Reading a nanobody interface on methionine--tRNA ligase

The target comes from a bacterial methionine--tRNA ligase, the enzyme that attaches methionine to its tRNA, and may be just one domain of it. The site combines strands and loops, with exposed arginines alongside hydrophobic side chains.

Target sequence: MSEAGKTEPVVPHPPTPPAAPAQAAQATIEDFQRLAFRVGIITAAADHPNADRLLVLTVDIGEGQPRQVVAGIRGSYEAASLVGKHVVVVANLKPAMLRGVESQGMVLAASDGTSLVLVSPEKPVPAGRPVK

Starting nanobody, 123 residues: QVKLEESGGGSVQAGGSLRLSCAASGHISFYSERGWFRQVPGKEREGVARINNIFFGRWYADSVRDRFTISQDNAKNTVYLQMNSLKLEDTAIYYCTLEDLDDEPSGGPYEVWGQGTQVTVSS

Co-folded model of the target and the binder:
Amino acid sequence: MSEAGKTEPVVPHPPTPPAAPAQAAQATIEDFQRLAFRVGIITAAADHPNADRLLVLTVDIGEGQPRQVVAGIRGSYEAASLVGKHVVVVANLKPAMLRGVESQGMVLAASDGTSLVLVSPEKPVPAGRPVK
Amino acid sequence: QVKLEESGGGSVQAGGSLRLSCAASGHISFYSERGWFRQVPGKEREGVARINNIFFGRWYADSVRDRFTISQDNAKNTVYLQMNSLKLEDTAIYYCTLEDLDDEPSGGPYEVWGQGTQVTVSS
């Protein structure tokens, strides 16, 4: 039995496409505009108490109170090395509880194939400035 | 409910390569960690590699570091384990896993395992 339990005929598929890599569905400009990206400055960092691959970051994004952000970069960075680094924060994500620690955003990182590398403004930019 | 299915196992001579795939069906939390464990019959399961969706952070057991690479393709909901320079000691049943790190709404993280795929390395 199919998971859906439906008996309607399946629409025929077009011919198999070439071997190009699969791509994510396209986003609209409105989808992009729903995200709030801000420059942040890491003011403190510590190992996550309950997860050996996570760090707990304190990040200034210009709101008068810092944010707590949980990040999966503990193998690519030591906590102490992060203080003072500029990052790009997704500021309007719904908060989540991650192994008992609240995360109030997300810092962006790229993979170089073996390690994570934080995304940062190329030149100095004050905390809290929008990123577009 | 999330289900995991491994593929790509088989037999290979020492020094050879294999690529394991682990496809997930169902919804995966953004705050999940995926990985691979292996088990030699009669021994405890051991972790091989893990990757998390938050920042694509990677972890490897010392015995496989520099020979194995974990990766993921979010569009296909699939995690891969590239195994190079295989040794006789890599012979085991390989299981893919998913651990949800989000405490909400179930009140805690959970772990899901695939059925396992055999990897056999011969001389």

Numbering is sequential along each chain, with no antibody scheme. Nobody has measured binding here; every structure and outcome is a computed prediction. Each step modifies the template, meaning the best design up to that point.

The first step makes N52->L in CDR2 and D102->E in CDR3. N52 has no consistent partner, and D102 grazes target M97 and L98. Judged against the start, the predicted hold is firmer, so this becomes the template. The binder repositions, with L52 brushing target L54 and G72 and E102 brushing target A96, M97 and L98. Extra nonpolar contact may help, but neither change can be credited separately.

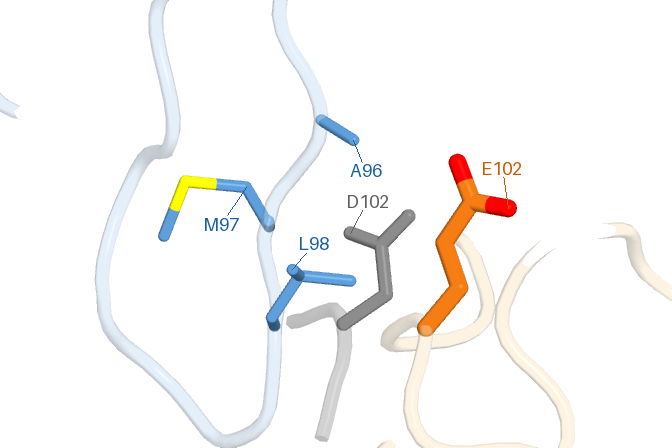
D102->E beside target A96, M97 and L98, with the old side chain gray, the new one orange and target residues blue. Dashes in these pictures mark polar contacts in a single prediction; some don't hold up in repeat predictions, and the text doesn't count them.

Next come Y31->F in CDR1 and F55->L in CDR2. Y31 rests on target A96 and L98, and F55 on target L54, A71 and G72. The variant loses predicted affinity and is dropped. F31 keeps the same partners, but the binder moves and L55 only skims target V107, A109 and L116. Leaving the G72 loop may be the cost, though the missing tyrosine hydroxyl could also matter.

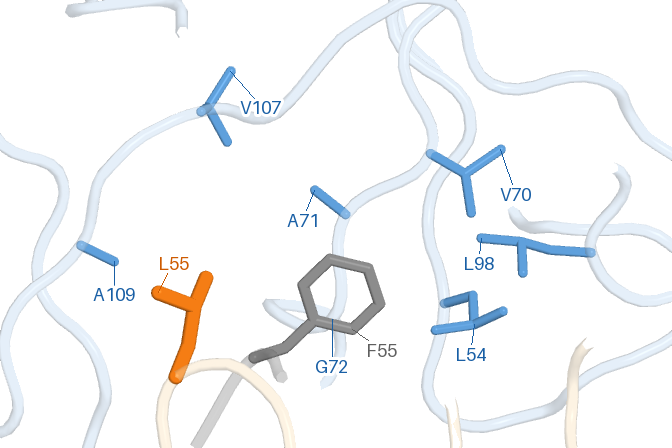
F55->L with target L54, A71, G72, V107 and A109.

R58->K alters a CDR2 residue that lightly touches target S111 and G113. With this change, binding is expected to stay flat, and the template stands. The binder shifts and K58 finds no lasting partner, which suggests those light contacts are worth little.

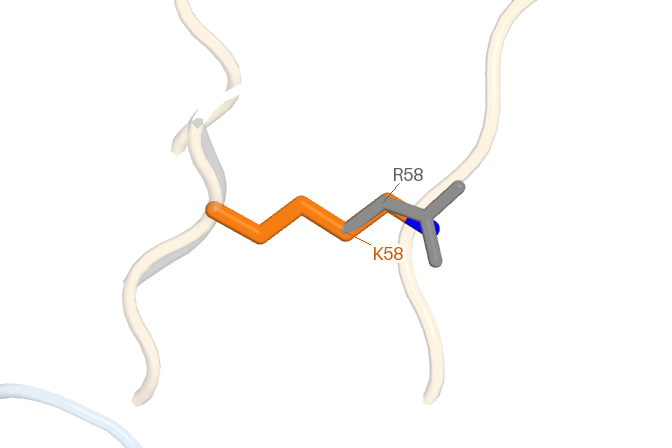
R58->K, with the old binder overlaid on the new pose and no target residue near enough to draw.

E111->R reverses a charge in CDR3, at a position with no stable target contact. The modelled hold is firmer, and this is the new template. R111 makes no stable contact either, but in CDR2, L52 now lies against target R53 and the G57 backbone hydrogen bonds to that arginine. The effect looks indirect, perhaps through loop conformation or overall charge.

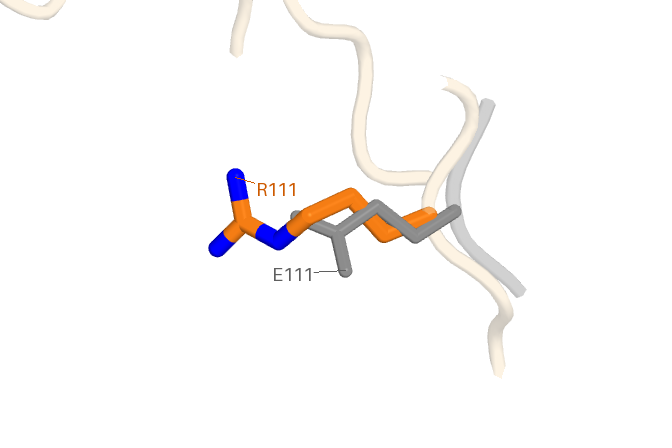
E111->R, with no target residue near enough to draw.

D103->E lengthens a well-connected CDR3 residue. D103 pairs backbone to backbone with target M97, leans on M97 and R99, and hydrogen bonds to the backbone of target R99 and G100. The variant loses affinity in the model and is set aside. E103 keeps the bonds to M97 and G100 but gives up the rest, and the binder moves, losing its G57 bond to target R53. With the rest of this template, the shorter acid seems to fit better.

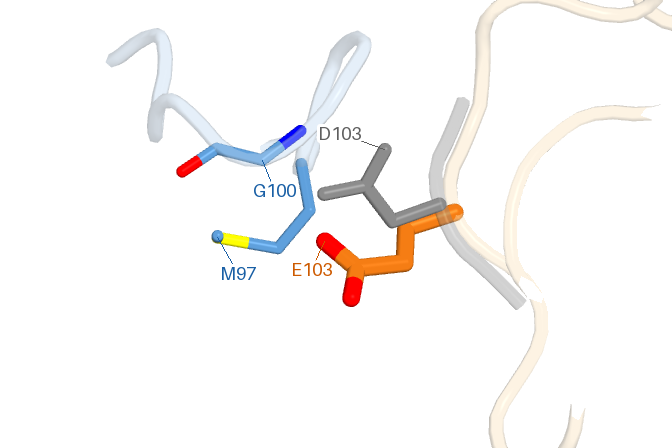
D103->E by target M97 and G100, with the old binder overlaid on the new pose.

E102->M replaces a CDR3 glutamate that sits against target L98. Predicted binding goes down, so E102 stays. M102 makes only glancing contact with target A96, M97 and L98. A hydrophobic neighbor evidently does not guarantee that a greasier side chain will fit more closely.

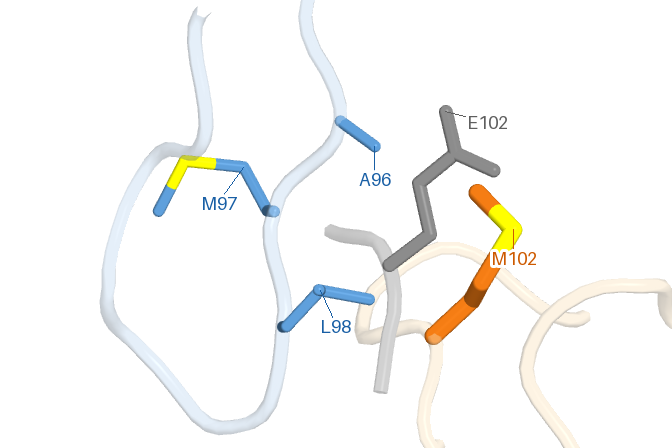
E102->M with target A96, M97 and L98.

The next step combines R50->T and I54->A in CDR2 with L101->I in CDR3. R50 forms a salt bridge with target D52 and lies along target R53 despite their like charges. I54 contacts target M106, while L101 rests on target R99 and pairs with its backbone. The computed hold is looser, and the template is unchanged. I101 preserves leucine's contacts, but T50 and A54 lose touch with the target. Binder L52 also leaves target G72, and the G57 bond goes. Shortening the CDR2 side chains is the likelier cause.

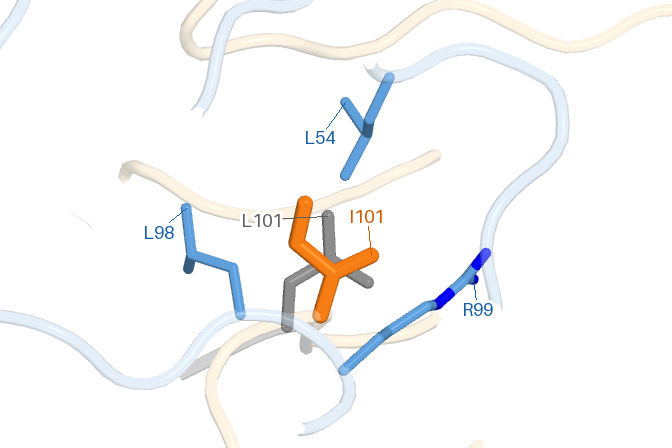
L101->I with target L54, L98 and R99, the old binder overlaid on the new pose.

E33->T in CDR1 is then tried with R50->N and D103->E. E33 and R50 form salt bridges with target R53 and D52 respectively, and D103 grips the target's M97 to G100 stretch. The variant loses a great deal of predicted affinity and is discarded. The model cannot place it reliably, so there are no new contacts to read. Removing the charges that complement D52 and R53 is a plausible cause, on top of a change already unfavorable alone.

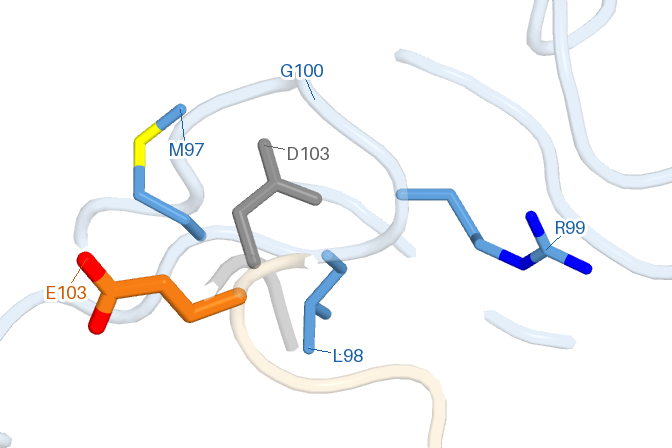
D103->E with target M97, L98, R99 and G100.

Another step makes F55->V, D100->E and L101->W. F55 covers target G72, D100 in CDR3 just reaches target R99, and L101 lies against R99 with a backbone bond. Binding is predicted to fall sharply, and none of these is kept. No dependable binding geometry emerges. Tryptophan may crowd the backbone pairing, but the three effects cannot be separated.

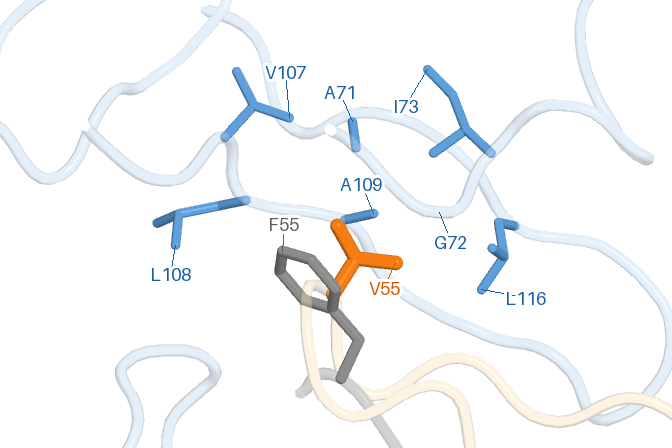
F55->V with target G72, I73, A109 and L116 among its neighbors.

E33->D, F55->N and R58->T go in together. E33 pairs with target R53, F55 sits on target G72, and R58 brushes target R53 and S111. The predicted hold is neither firmer nor looser, so the template remains. D33 keeps the salt bridge and T58 still grazes R53. N55 hydrogen bonds to the backbone of target G72 and V107 and nestles against target I73 and A109. A small amide can apparently stand in for the ring by using exposed backbone, though gains and losses could be cancelling.

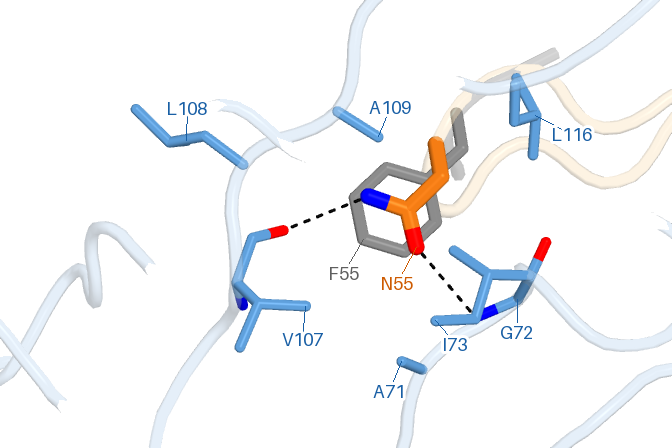
F55->N with target G72, I73, V107 and A109.

F55->V is now paired with D103->Q, altering the ring on target G72 and the aspartate bonded to target M97, R99 and G100. The variant loses much of its modelled affinity and is not carried forward. V55 contacts target G72, I73 and L116, but Q103 retains only a faint touch on R99. The binder shifts, L52 leaves target R53 and G72, and the G57 bond disappears. Weakening the CDR2 and CDR3 contacts at once probably explains the size of the drop.

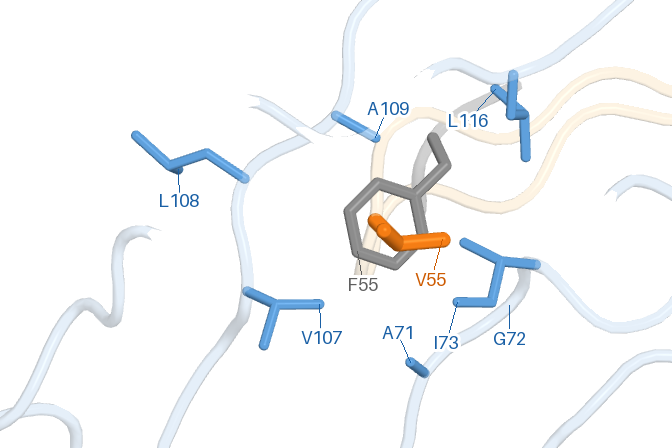
F55->V with target G72, I73 and L116.

D100->E is tested alone, on a residue in marginal contact with target R99. Binding is expected to go down, so D100 stays. E100 has the same marginal contact, and the interface offers no explanation for the loss.

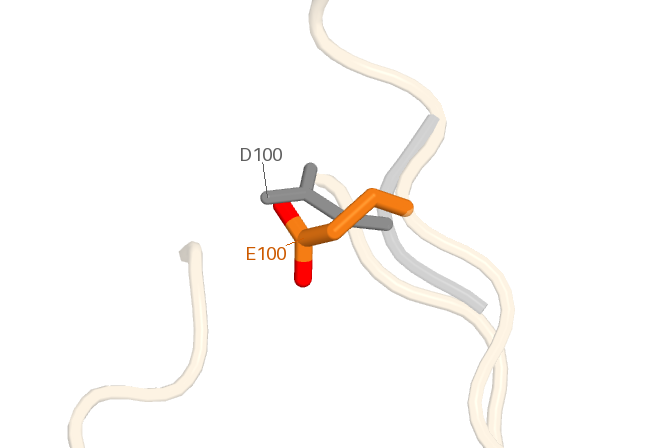
D100->E, with no target residue near enough to draw.

L52->D, D100->E and D103->L follow. L52 lies against target R53 and G72, D100 skims target R99, and D103 bonds to the target backbone at M97, R99 and G100. The computed hold is far looser, and the template stands. The model settles on no trustworthy complex. Leucine at 103 cannot make side-chain hydrogen bonds, and aspartate at 52 puts a charge where a nonpolar group sat, so either may add to the cost of D100->E.

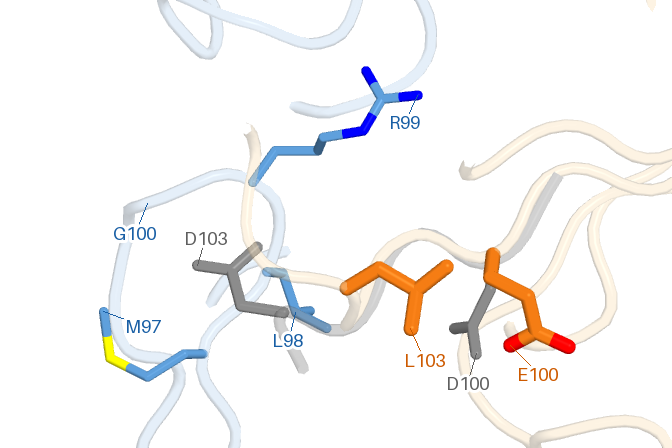
D103->L and D100->E with target M97, L98, R99 and G100, the variant overlaid on the earlier design's pose.

The next combination is I54->F, F55->N and D103->E. I54 touches target M106, F55 touches target G72, and D103 holds the target's M97 to G100 stretch. The variant gains a great deal of predicted affinity and becomes the template. F54 takes over the contact with G72, while N55 hydrogen bonds to the G72 backbone and meets target L116. Binder Y31 now reaches target M106 and R58 settles against target G113, although E103 only grazes R99.

My reading is that moving the ring one position along lets CDR2 both cover G72 and bond to it, outweighing what position 103 gives up. No variant isolates this, however. D103->E was unfavorable alone and F55->N was part of a neutral set, so the result belongs to the combination.

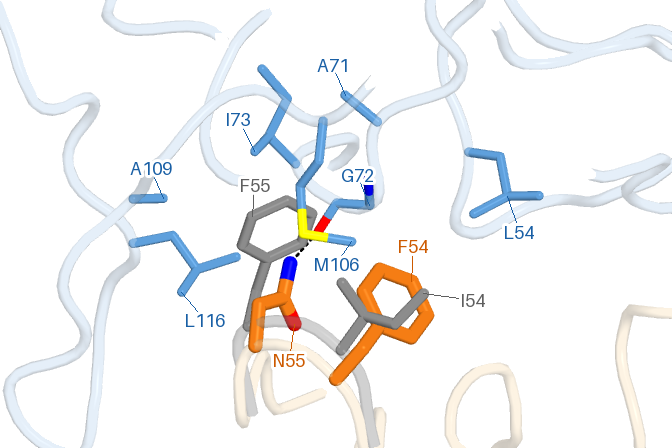
F55->N and I54->F with target G72, I73, M106 and L116.

Y110->H changes a CDR3 ring that rests against target R99. Predicted binding stays flat, and Y110 is retained. H110 touches R99 more lightly, suggesting that close contact here is not essential.

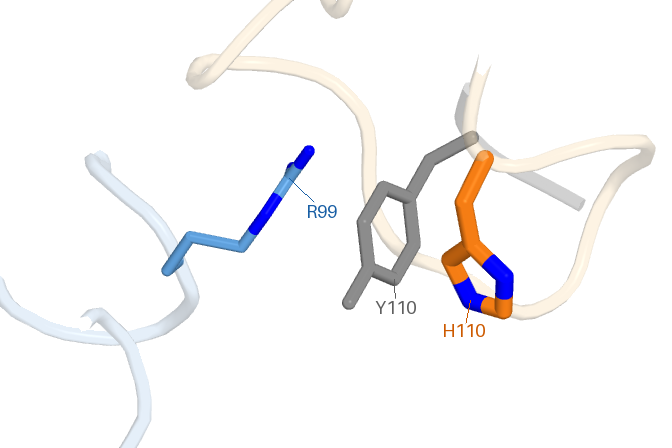
Y110->H with target R99.

F56->Y and R58->Y are both in CDR2, where F56 brushes target S111 and R58 lies on target G113. The modelled hold is looser, so neither is adopted. Y56 skims target A109, S111 and L116, while Y58 hydrogen bonds to S111 and contacts S111, G113 and T114. The binder also moves, so the added contacts may come at the expense of fit elsewhere.

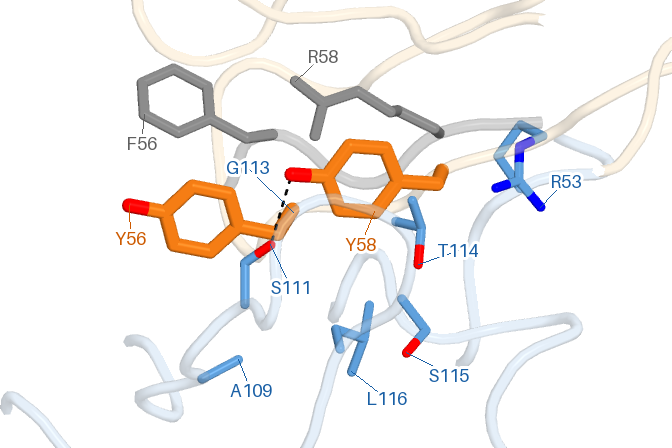
R58->Y and F56->Y with target A109, S111, G113, T114 and L116.

Y31->M, R50->Q and L101->F involve all three CDRs. Y31 spans target A96, L98 and M106, R50 pairs with target D52 and flanks target R53, and L101 bonds to the backbone of target R99. The variant loses predicted affinity heavily and is dropped. F101 keeps its bond and adds contact with target L54, L98 and R99. But M31 holds only L98, Q50 merely grazes R53, and the G57 bond is gone. Losing the broad ring and the salt bridge probably outweighs anything F101 adds.

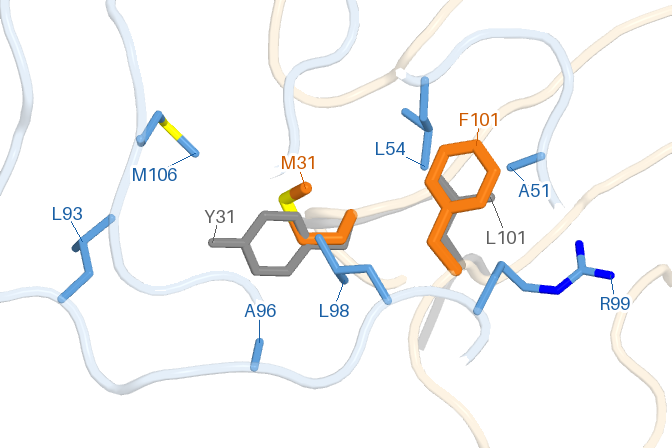
L101->F and Y31->M with target L54, A96, L98, R99 and M106.

L52->V and E99->D each remove one carbon. L52 rests on target R53 and G72, and binder E99 in CDR3 lies along target R99 in a salt bridge. Binding is predicted to go down steeply, and the template is kept. V52 still touches R53 and G72 and adds target L54, and N55 moves closer against G72. D99 keeps the salt bridge without the close packing. The binder shifts, losing the G57 bond and the R58 contact with target G113. Side-chain length may set the spacing here, though either change could be responsible.

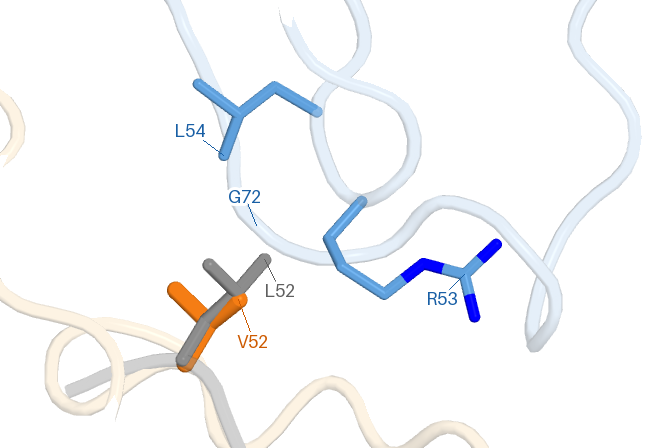
L52->V with target R53, L54 and G72, the old binder overlaid on the new pose.

The best design overall carries N52->L, I54->F, F55->N, D102->E, D103->E and E111->R. It is predicted to bind far better than the start, with a confidently modelled interface.

Final sequence: QVKLEESGGGSVQAGGSLRLSCAASGHISFYSERGWFRQVPGKEREGVARILNFNFGRWYADSVRDRFTISQDNAKNTVYLQMNSLKLEDTAIYYCTLEDLEEEPSGGPYRVWGQGTQVTVSS

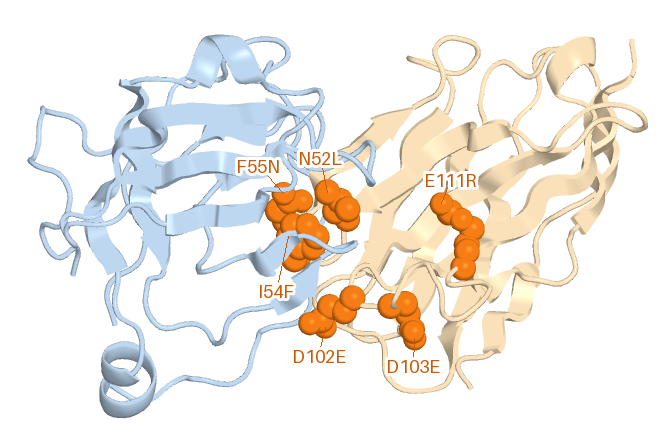
The whole final complex, with the target pale blue, the binder pale orange and side chains that differ from the start as orange spheres.

The predictions favor a binder that meets target D52 and R53 with complementary charges, arginine at 50 and an acid at 33, supported by W59 and the G57 backbone bond. At target G72 they favor leucine at 52, an aromatic at 54 and asparagine at 55 to bond with the backbone. The hydrophobic patch of target A96, L98 and M106 suits the rings of binder F30 and Y31, with E102 preferred over methionine beside L98. Target R99 is best met by glutamate at 99 and the backbone of L101. Away from direct contact, arginine is favored over glutamate at binder 111.

Binder 58 tolerates lysine and 110 tolerates histidine. Position 103 depends on context, with aspartate preferred in the earlier template and glutamate accepted alongside F54 and N55. The predictions argue against lengthening binder D100, against combinations that remove R50 or shorten L52 and E99, and against assuming that more contacts mean a better fit.